# Nanobody replacements against an IrrE N-terminal-like domain

The target is an IrrE N-terminal-like domain-containing protein from Planococcaceae.

Target sequence: MTRTYNNIEEYITQFLSRLGIYYPHQLNAEDIASRLGLGIYYLPFESMFIDGNFFIDIRKNDAEQWEDFGHELCHALWHAGDQAIIPISMRDYQEWKADNFAQHLCIPTFMLDRLEMPNTDKRAIWLIVETFGVTWEFAEKRLRQYMQNLMYR

Starting nanobody, numbered sequentially rather than by an antibody scheme: QVQLQESGGGLVQAGGSLRLSCAVSGSIFRFIFMDWYRQAPGKQRELVASLLSPDITKYADSVKGRFTITRDNAKNTVYLQMNSLKPEDTAVYYCHAEDYGDFYGDDAEEYWGQGTQVTVSS

In silico complex, binder last:
């Protein structure tokens, strides 16, 4: 059976809907943290989520900070107990999952579906960068995922 | 397989309180939304409260400050504490879950309870 969205795509859609977020201009770390009732602070150390607060590395540029927020949001939502008691291989899986989550949160599939995508890769990547405020490499990875998933929809 | 069973509904006077329970059979420690919906006669089912994670909640504006959703992991049960009840809160209340697993593997699953009637008299 062919599906419209895969599990993470549908999760992100339903998550953002519960927050009242439907358009790219609503995608920013401070507003999302506020809608969740969570704190956010910008400090000069590696980004993390601890005790209801996001700490975002102020040394990074705006796009990188936004991507970091998406990564840490996954940890905030999927806190499967103390990270220190999880096997190392499970931590790598959780970090990979958080990276993939950030890709889908920062560049949601239902918002991409509304864009008129240019037919060249460079123009499509540029549109994603401009629309979602992400880095070029992040947008390129997401575009590749998105196009691959479209082949199976 | 996950099953949801509501309890705690009934008749209560305006200004009163009720606590609804939703007993959950099965695993609940994944990317899962746990929600309460309600449906009044002749109206569409509406979201009342959500647990987006064990610590993160959202409420409909009409119930904010009066209703509280909580989870007891030891009992595998989700609660809806309803205070300062009004006649317009009269509805069938449904426990709801959306289970996305770890995003990779089995398809996402949606579960509904059978519902419990809450009637608030004037």
């Amino acid at each position: 059976m062919t599906r419209t969205y895969n599990n993470i795509e549908e999760y992100i859609t339903q998550f953002l809907s519960r927050l009242g977020i439907y358009y790219p201009h609503q995608l920013n770390a401070e507003d999302i943290a506020s809608r969740l009732g969570l704190g956010i602070y910008y400090l000069p150390f590696e980004s993390m989520f601890i005790d209801g607060n996001f700490f975002i590395d102020i040394r990074k540029n705006d796009a990188e900070q936004w991507e970091d927020f998406g990564h840490e949001l996954c940890h905030a939502l999927w806190h499967a107990g103390d990270q220190a008691i999880i096997p190392i291989s499970m931590r790598d899986y959780q970090e990979w999952k958080a990276d993939n989550f950030a890709q889908h949160l920062c560049i949601p599939t239902f918002m991409l579906d509304r864009l008129e995508m240019p037919n060249t890769d460079k123009r499509a990547i540029w549109l994603i960068v401009e629309t979602f405020g992400v880095t070029w490499e992040f947008a390129e990875k997401r575009l590749r995922q998105y196009m691959q998933n479209l082949m199976y929809r | 397989q996950v099953q949801l069973q509501e309890s705690g509904g009934g008749l209560v006077q305006a200004g009163g309180s009720l606590r609804l329970s939703c007993a959950v059979s099965g695993s609940i420690f994944r990317f899962i939304f746990m929600d309460w919906y309600r449906q009044a006669p002749g109206k569409q089912r509406e979201l009342v409260a959500s647990l987006l994670s064990p610590d993160i909640t959202k409420y409909a504006d009409s119930v904010k400050g009066r209703f509280t959703i909580t989870r007891d992991n030891a009992k595998n049960t989700v609660y809806l504490q309803m205070n300062s009840l009004k006649p317009e809160d009269t509805a069938v209340y449904y426990c709801h879950a959306e289970d996305y697993g770890d995003f990779y593997g089995d398809d996402a699953e949606e579960y509904w309870g059978q519902g419990t009637q809450v009637t608030v008299s004037s």

The structures and binding effects here, however plausible, are computed predictions and not measurements.

## Trial 1: D55N and F103Y

D55N in CDR2 and F103Y in CDR3 likely make the binder looser than the template (the best design so far, here the starting nanobody). N55 gains a hydrogen bond to the backbone of target L77. However, F103 sits against target N7, I8, Y11 and F101, whereas Y103 only grazes target N6, and the whole binder moves. A hydroxyl may be hard to fit into that largely hydrophobic site, though either replacement could be responsible.

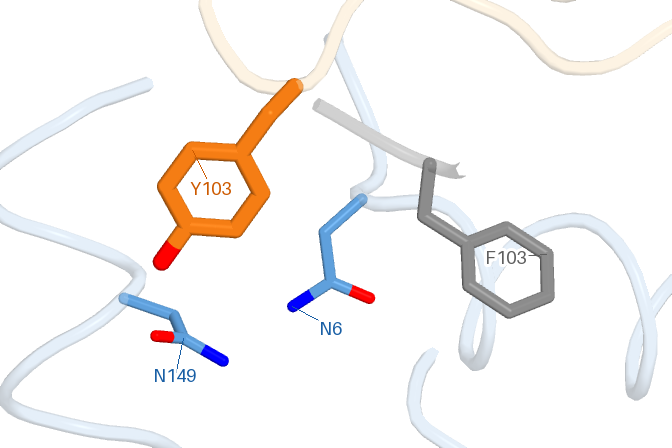
F103Y near target N6 and N149, with the old binder laid onto the new pose; the old side chain is gray, the new one orange and target residues blue. In every panel, a dashed line is a polar contact in that particular model; some don't hold up in repeat predictions, and the text doesn't count them.

## Trial 2: D35G and E98L

With D35G in CDR1 and E98L in CDR3, the binder likely ranks far below the template. Both original acids form salt bridges with target R18, and without them no reliable bound structure emerges. The arginine probably needs a negative partner when the binder covers it.

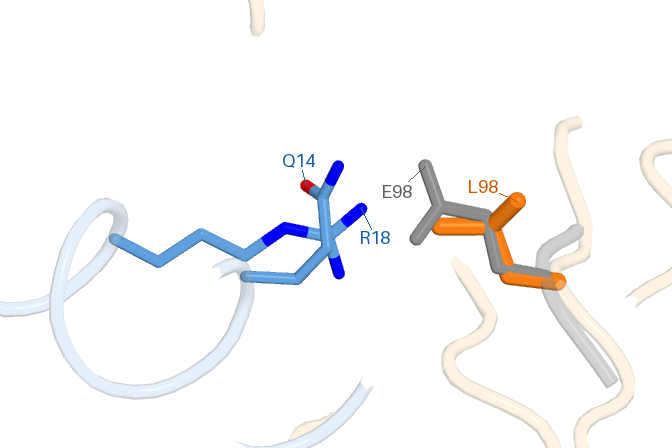
E98L with target Q14 and R18.

## Trial 3: G101A

G101A in CDR3 is predicted to leave the binder much weaker. Neither residue holds a steady contact with the target, yet the binder settles differently, and its F31 loses target Y11, C74 and W78. Glycine allows backbone angles that alanine disfavors, so the loop may be changing shape in this template, but the contacts do not establish a cause.

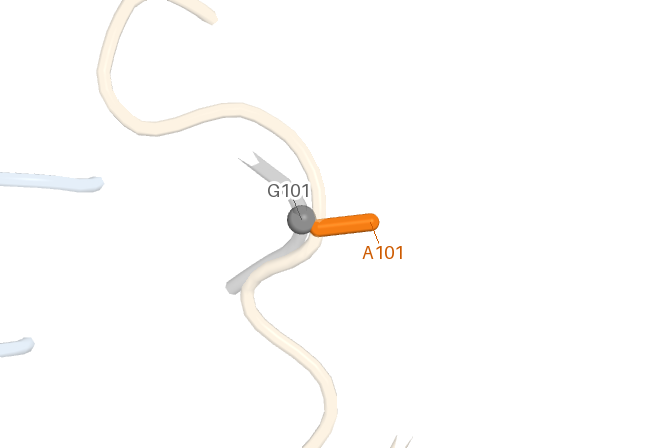
G101A, with no target residue close enough to be drawn.

## Trial 4: S53Y and D102W

Our model estimates that S53Y in CDR2 and D102W in CDR3 sharply diminish binding. In the template, S53 lies against target L77 and D102 hydrogen bonds to target Y93. The variant cannot be placed on the target with confidence. Two small side chains become bulky rings, so crowding is a reasonable guess, without knowing at which site.

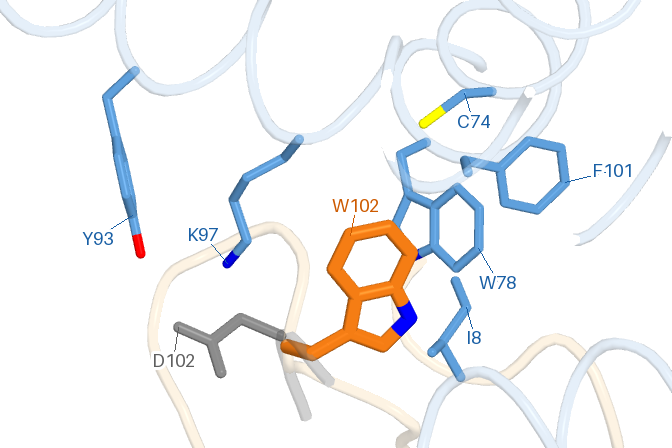
D102W among target residues including W78, Y93, K97 and F101.

## Trial 5: L52F

L52F in CDR2 likely makes the binder neither tighter nor looser than the template. Leucine touches target R18, while phenylalanine also reaches target F15, L36 and L77. Elsewhere, binder P54 loses target H79 and binder F103 loses target N7. The hydrophobic patch seems to have room for a ring, but the wider contact brings no net gain, and L52 stays.

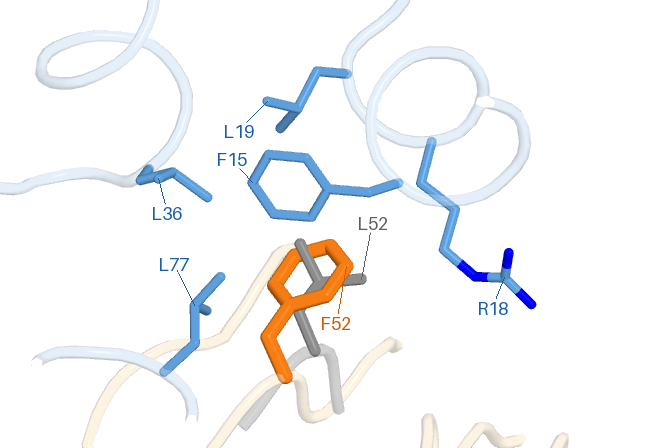
L52F with target F15, R18, L19, L36 and L77.

## Trial 6: F33Y and Y104L

With F33Y in CDR1 and Y104L in CDR3, the binder likely ranks below the template. Y33 keeps the phenylalanine's contacts with target Y11, Q14, F15 and R18 and adds a hydrogen bond to the Y11 backbone. L104 still meets target W96 but cannot make the tyrosine's hydrogen bond to target N100. Binder F31 also loses target Y11 and C74. Neither replacement can be singled out.

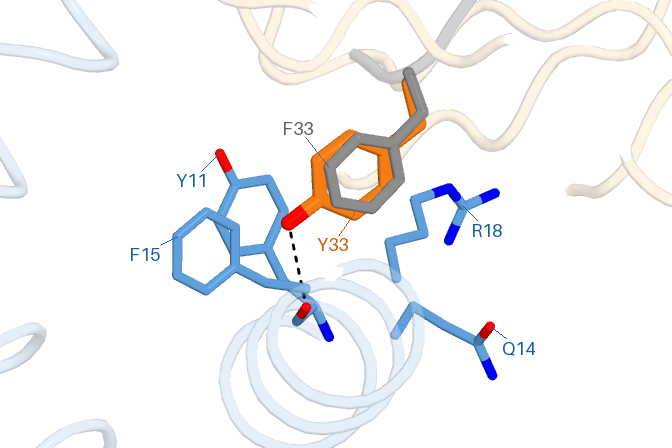
F33Y with target Y11, Q14, F15 and R18.

## Trial 7: F33V and Y104F

F33V in CDR1 and Y104F in CDR3 leave a binder predicted to be about as good as the template, and neither is kept. The shorter V33 retains only target Y11. F104 stays against target W96 and gives up the hydrogen bond to target N100. Unless other gains mask the losses, neither that bond nor the ring at binder position 33 appears essential.

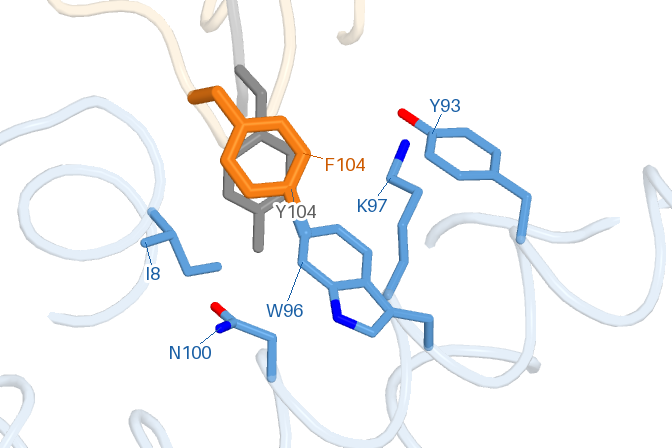
Y104F with target I8, Y93, W96, K97 and N100.

## Trial 8: F103L and Y104M

Our model estimates that F103L and Y104M, both in CDR3, boost binding, so this becomes the template. L103 keeps the hydrophobic contacts with target I8, Y11 and F101 and adds a backbone-to-backbone hydrogen bond with I8. M104 preserves the contact with target W96, while the bond to target N100 gives way to a backbone hydrogen bond with target N7. Binder Y100 and G105 also gain backbone bonds to N7.

Slimmer, more flexible side chains may let the loop settle against this helix. The credit belongs to the pair, and the Y100 and G105 bonds cannot be the whole explanation, since they also appear in trial 6.

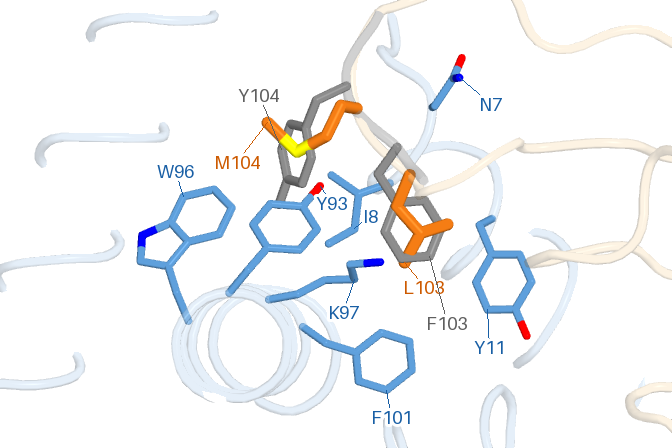
F103L and Y104M with target residues including N7, I8, Y11, W96 and F101.

## Trial 9: A108P

A108P in CDR3 likely makes the binder looser than the new template. The A108 backbone hydrogen bonds to target N7, whereas proline simply rests against it. Binder M104 and D107 lose hydrogen bonds to N7 as well. Proline has no backbone NH and restricts the chain, either of which could disturb this network.

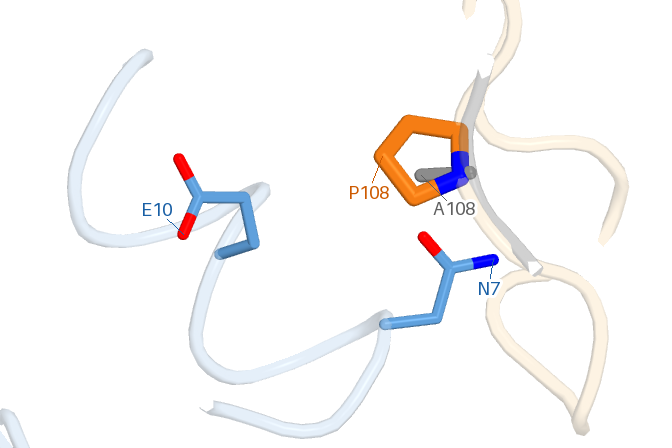
A108P with target N7 and E10.

## Trial 10: F31M

With F31M in CDR1, the binder likely ranks alongside the template. Phenylalanine touches target Y11, C74, L77, W78 and K97, and methionine keeps only Y11 and W78. A flexible hydrophobic side chain against those aromatics seems sufficient, but it offers no advantage, so F31 stays.

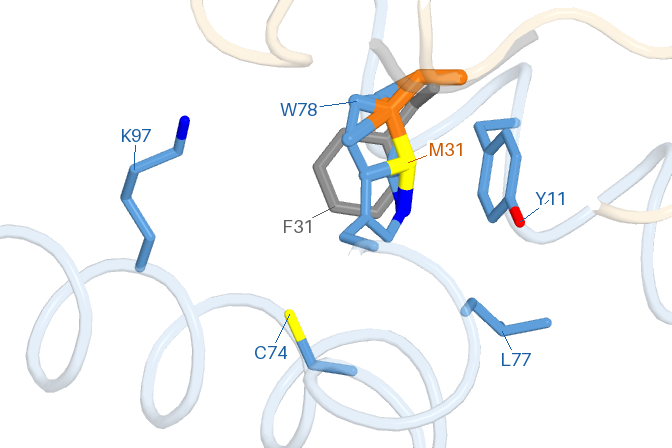
F31M with target Y11, C74, L77, W78 and K97.

## Trial 11: I32S

I32S in CDR1 is predicted to leave the binder stronger, and it joins the template. Isoleucine has no steady contact here, while serine sits against target Y11 and W78. Binder L52 loses target F15 along the way. No new hydrogen bond appears, so the benefit may come from size, with a small, unbranched residue letting CDR1 approach the rings more closely.

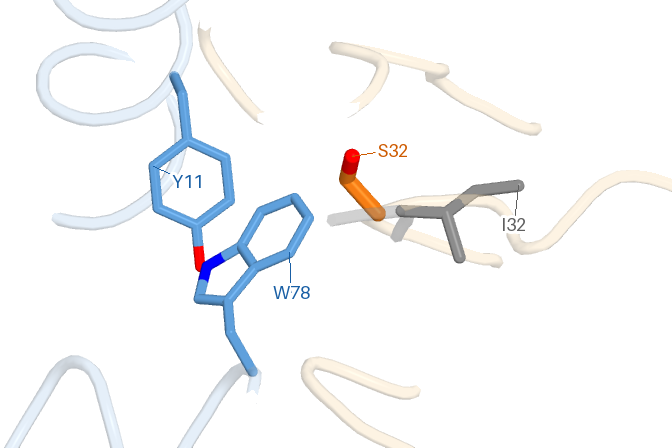
I32S with target Y11 and W78.

## Trial 12: A108P with S32 in place

Our model estimates that A108P in CDR3 diminishes binding on this template too. Contact without a hydrogen bond again takes the place of the backbone bond to target N7, and binder D107 again loses its hydrogen bond to that residue. The repeat supports the idea that this stretch needs a backbone free to engage N7.

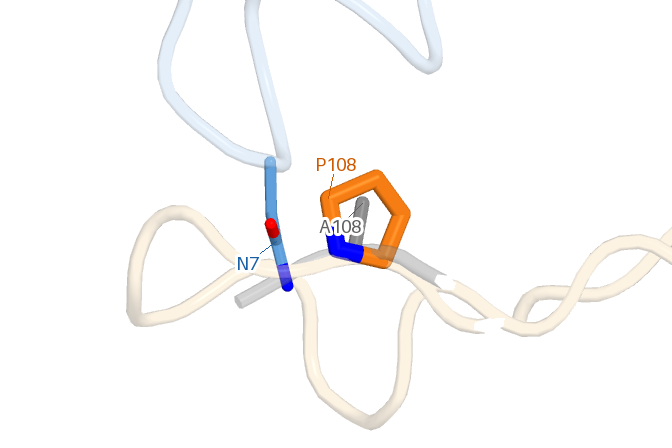
A108P with target N7.

## Trial 13: S50G and G101L

S50G in CDR2 and G101L in CDR3 likely make the binder much looser than the template. Serine and glycine at position 50 both only brush target R18. G101 skims target N7 and W78, and L101 skims target K97 instead. The clearer losses are nearby, in the hydrogen bonds from binder Y100 to target N7 and from binder D102 to target Y93. A bulky residue between them may distort the loop, though S50G could contribute.

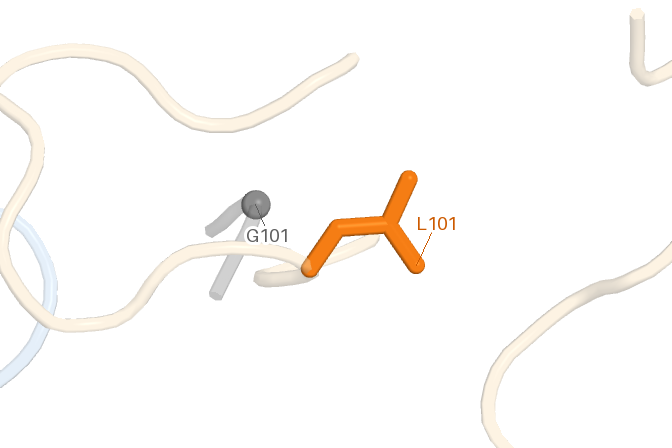
G101L, with no target residue near enough to be shown.

## Trial 14: D102N and G105A

With D102N and G105A, both in CDR3, the binder likely ranks below the template. D102 hydrogen bonds to target Y93 and, through a backbone bond, to target K97. N102 trades both for a backbone bond to target N7. A105 keeps the glycine's backbone bond with N7. The visible change points to position 102, where a charged carboxylate may accept the tyrosine's hydrogen bond better than an amide, but the added methyl at 105 is not ruled out.

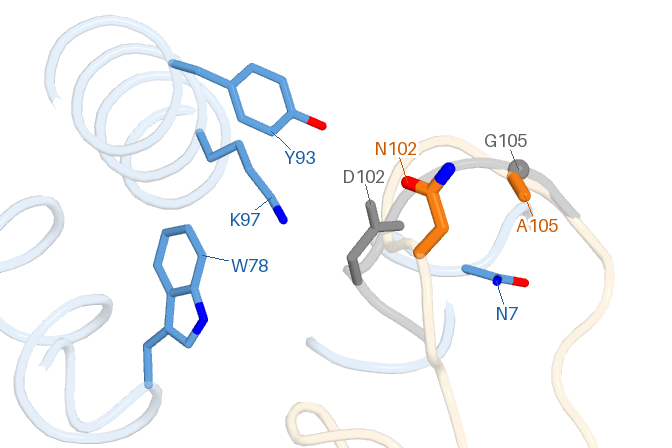
D102N and G105A with target N7, W78, Y93 and K97.

## Trial 15: R30S and L103Q

R30S in CDR1 and L103Q in CDR3 are predicted to leave the binder weaker. R30 lies against target W78, which serine hardly reaches. Q103 keeps target I8 and gains hydrogen bonds with target N100 and the backbones of I8 and K97, but loses the leucine's contacts with target Y11, W78 and F101. Polar bonds may be poor compensation for leaving those rings, which would fit trial 1, although both trials include a second replacement.

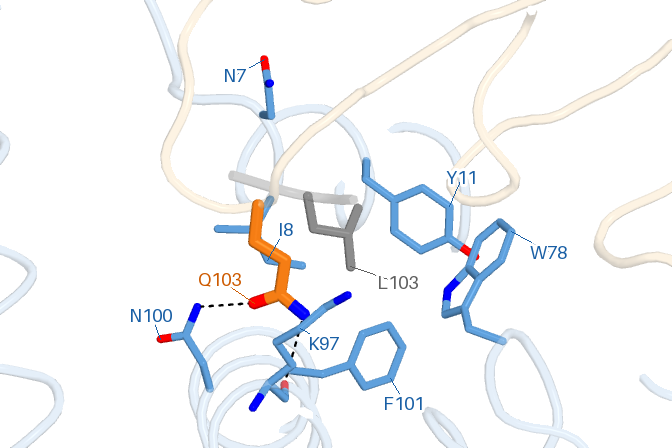
L103Q with target residues including I8, Y11, W78, K97, N100 and F101.

## Trial 16: K58I and G101A

Our model estimates that K58I in CDR2 and G101A in CDR3 boost binding, and both enter the template. K58 touches target L19, while I58 also reaches target R18 and L36. Binder I56 gains target L38 and A76, and binder L52 moves from target R18 to F15. Isoleucine plausibly suits this leucine-rich surface, and it removes a positive charge near R18.

A101, like the glycine, makes only glancing contact with target N7 and W78. The contacts thus point toward K58I, but it is not tested alone. Given the large predicted loss in trial 3, the effect of G101A seems to depend on the surrounding sequence.

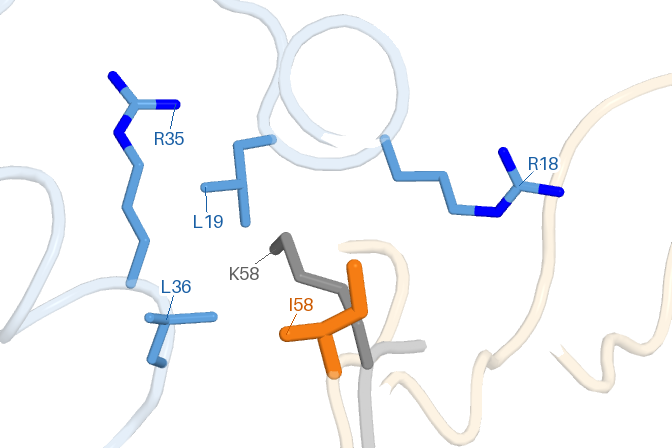
K58I with target R18, L19, R35 and L36.

## Trial 17: S32V and F33Y

S32V and F33Y, both in CDR1, likely make the binder looser than the template. V32 loses the serine's contacts with target Y11 and W78, echoing the original isoleucine, which also branches close to the backbone. Y33 keeps the ring's contacts and again bonds to the backbone of target Y11. Binder I58 loses target L36, and binder D102 loses target Y93. The result fits a preference for a small residue at 32, though F33Y may share the cost.

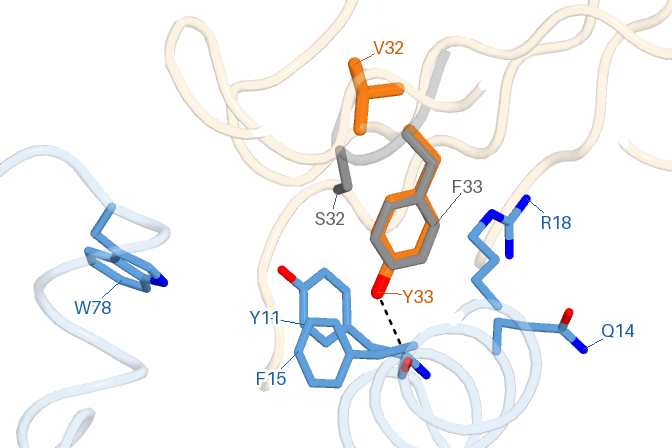
S32V and F33Y with target Y11, Q14, F15, R18 and W78.

## Trial 18: E98L

With E98L alone in CDR3, the binder likely ranks below the template. Leucine rests against target Q14 and gives up the salt bridge to target R18. Binder D102 also loses its bonds to target Y93 and K97. This isolates a contribution from E98, probably through its charge. The predicted drop is milder than in trial 2, perhaps because binder D35 remains, although the templates differ too.

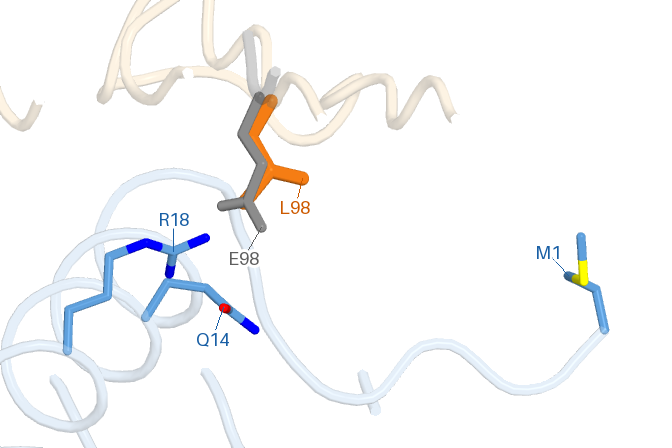
E98L with target M1, Q14 and R18.

## The best design and what the target wants

The best design comes from trial 16 and carries I32S, K58I, G101A, F103L and Y104M. It is predicted to bind far better than the starting nanobody, with a confidently modelled interface.

Final sequence: QVQLQESGGGLVQAGGSLRLSCAVSGSIFRFSFMDWYRQAPGKQRELVASLLSPDITIYADSVKGRFTITRDNAKNTVYLQMNSLKPEDTAVYYCHAEDYADLMGDDAEEYWGQGTQVTVSS

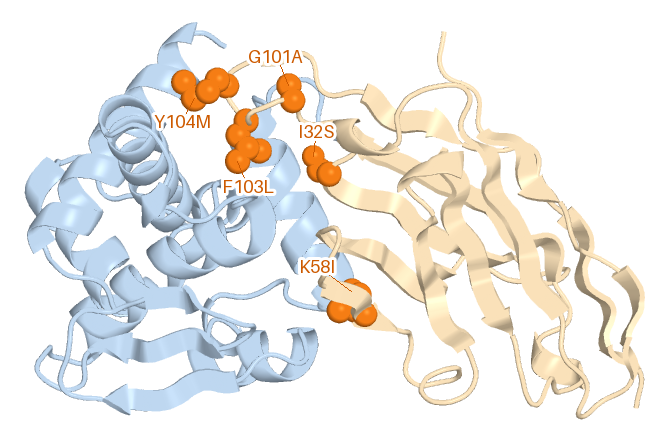
The whole final complex, with the target pale blue, the binder pale orange and side chains that differ from the start as orange spheres.

The predictions favor acids at binder positions 35 and 98 to pair with target R18. Around target F15, L19, L36 and L38, they favor hydrophobic side chains, supplied by binder F33, L52, I56 and I58. Against target Y11 and W78, they favor a small serine at binder position 32.

In CDR3, the favored pair is leucine at 103, facing target I8, Y11 and W78, and methionine at 104, facing target W96. The best design also keeps binder D102 bonded to target Y93, and the backbones of binder Y100 and G105 through A108 bonded to target N7.

The predictions argue against removing the acids or putting proline at binder position 108. With less certainty, because these replacements come in pairs, they disfavor polar groups at 103, valine at 32, tyrosine at 33 and bulky residues at 53, 101 or 102. Even alanine at 101 needs checking in each new template.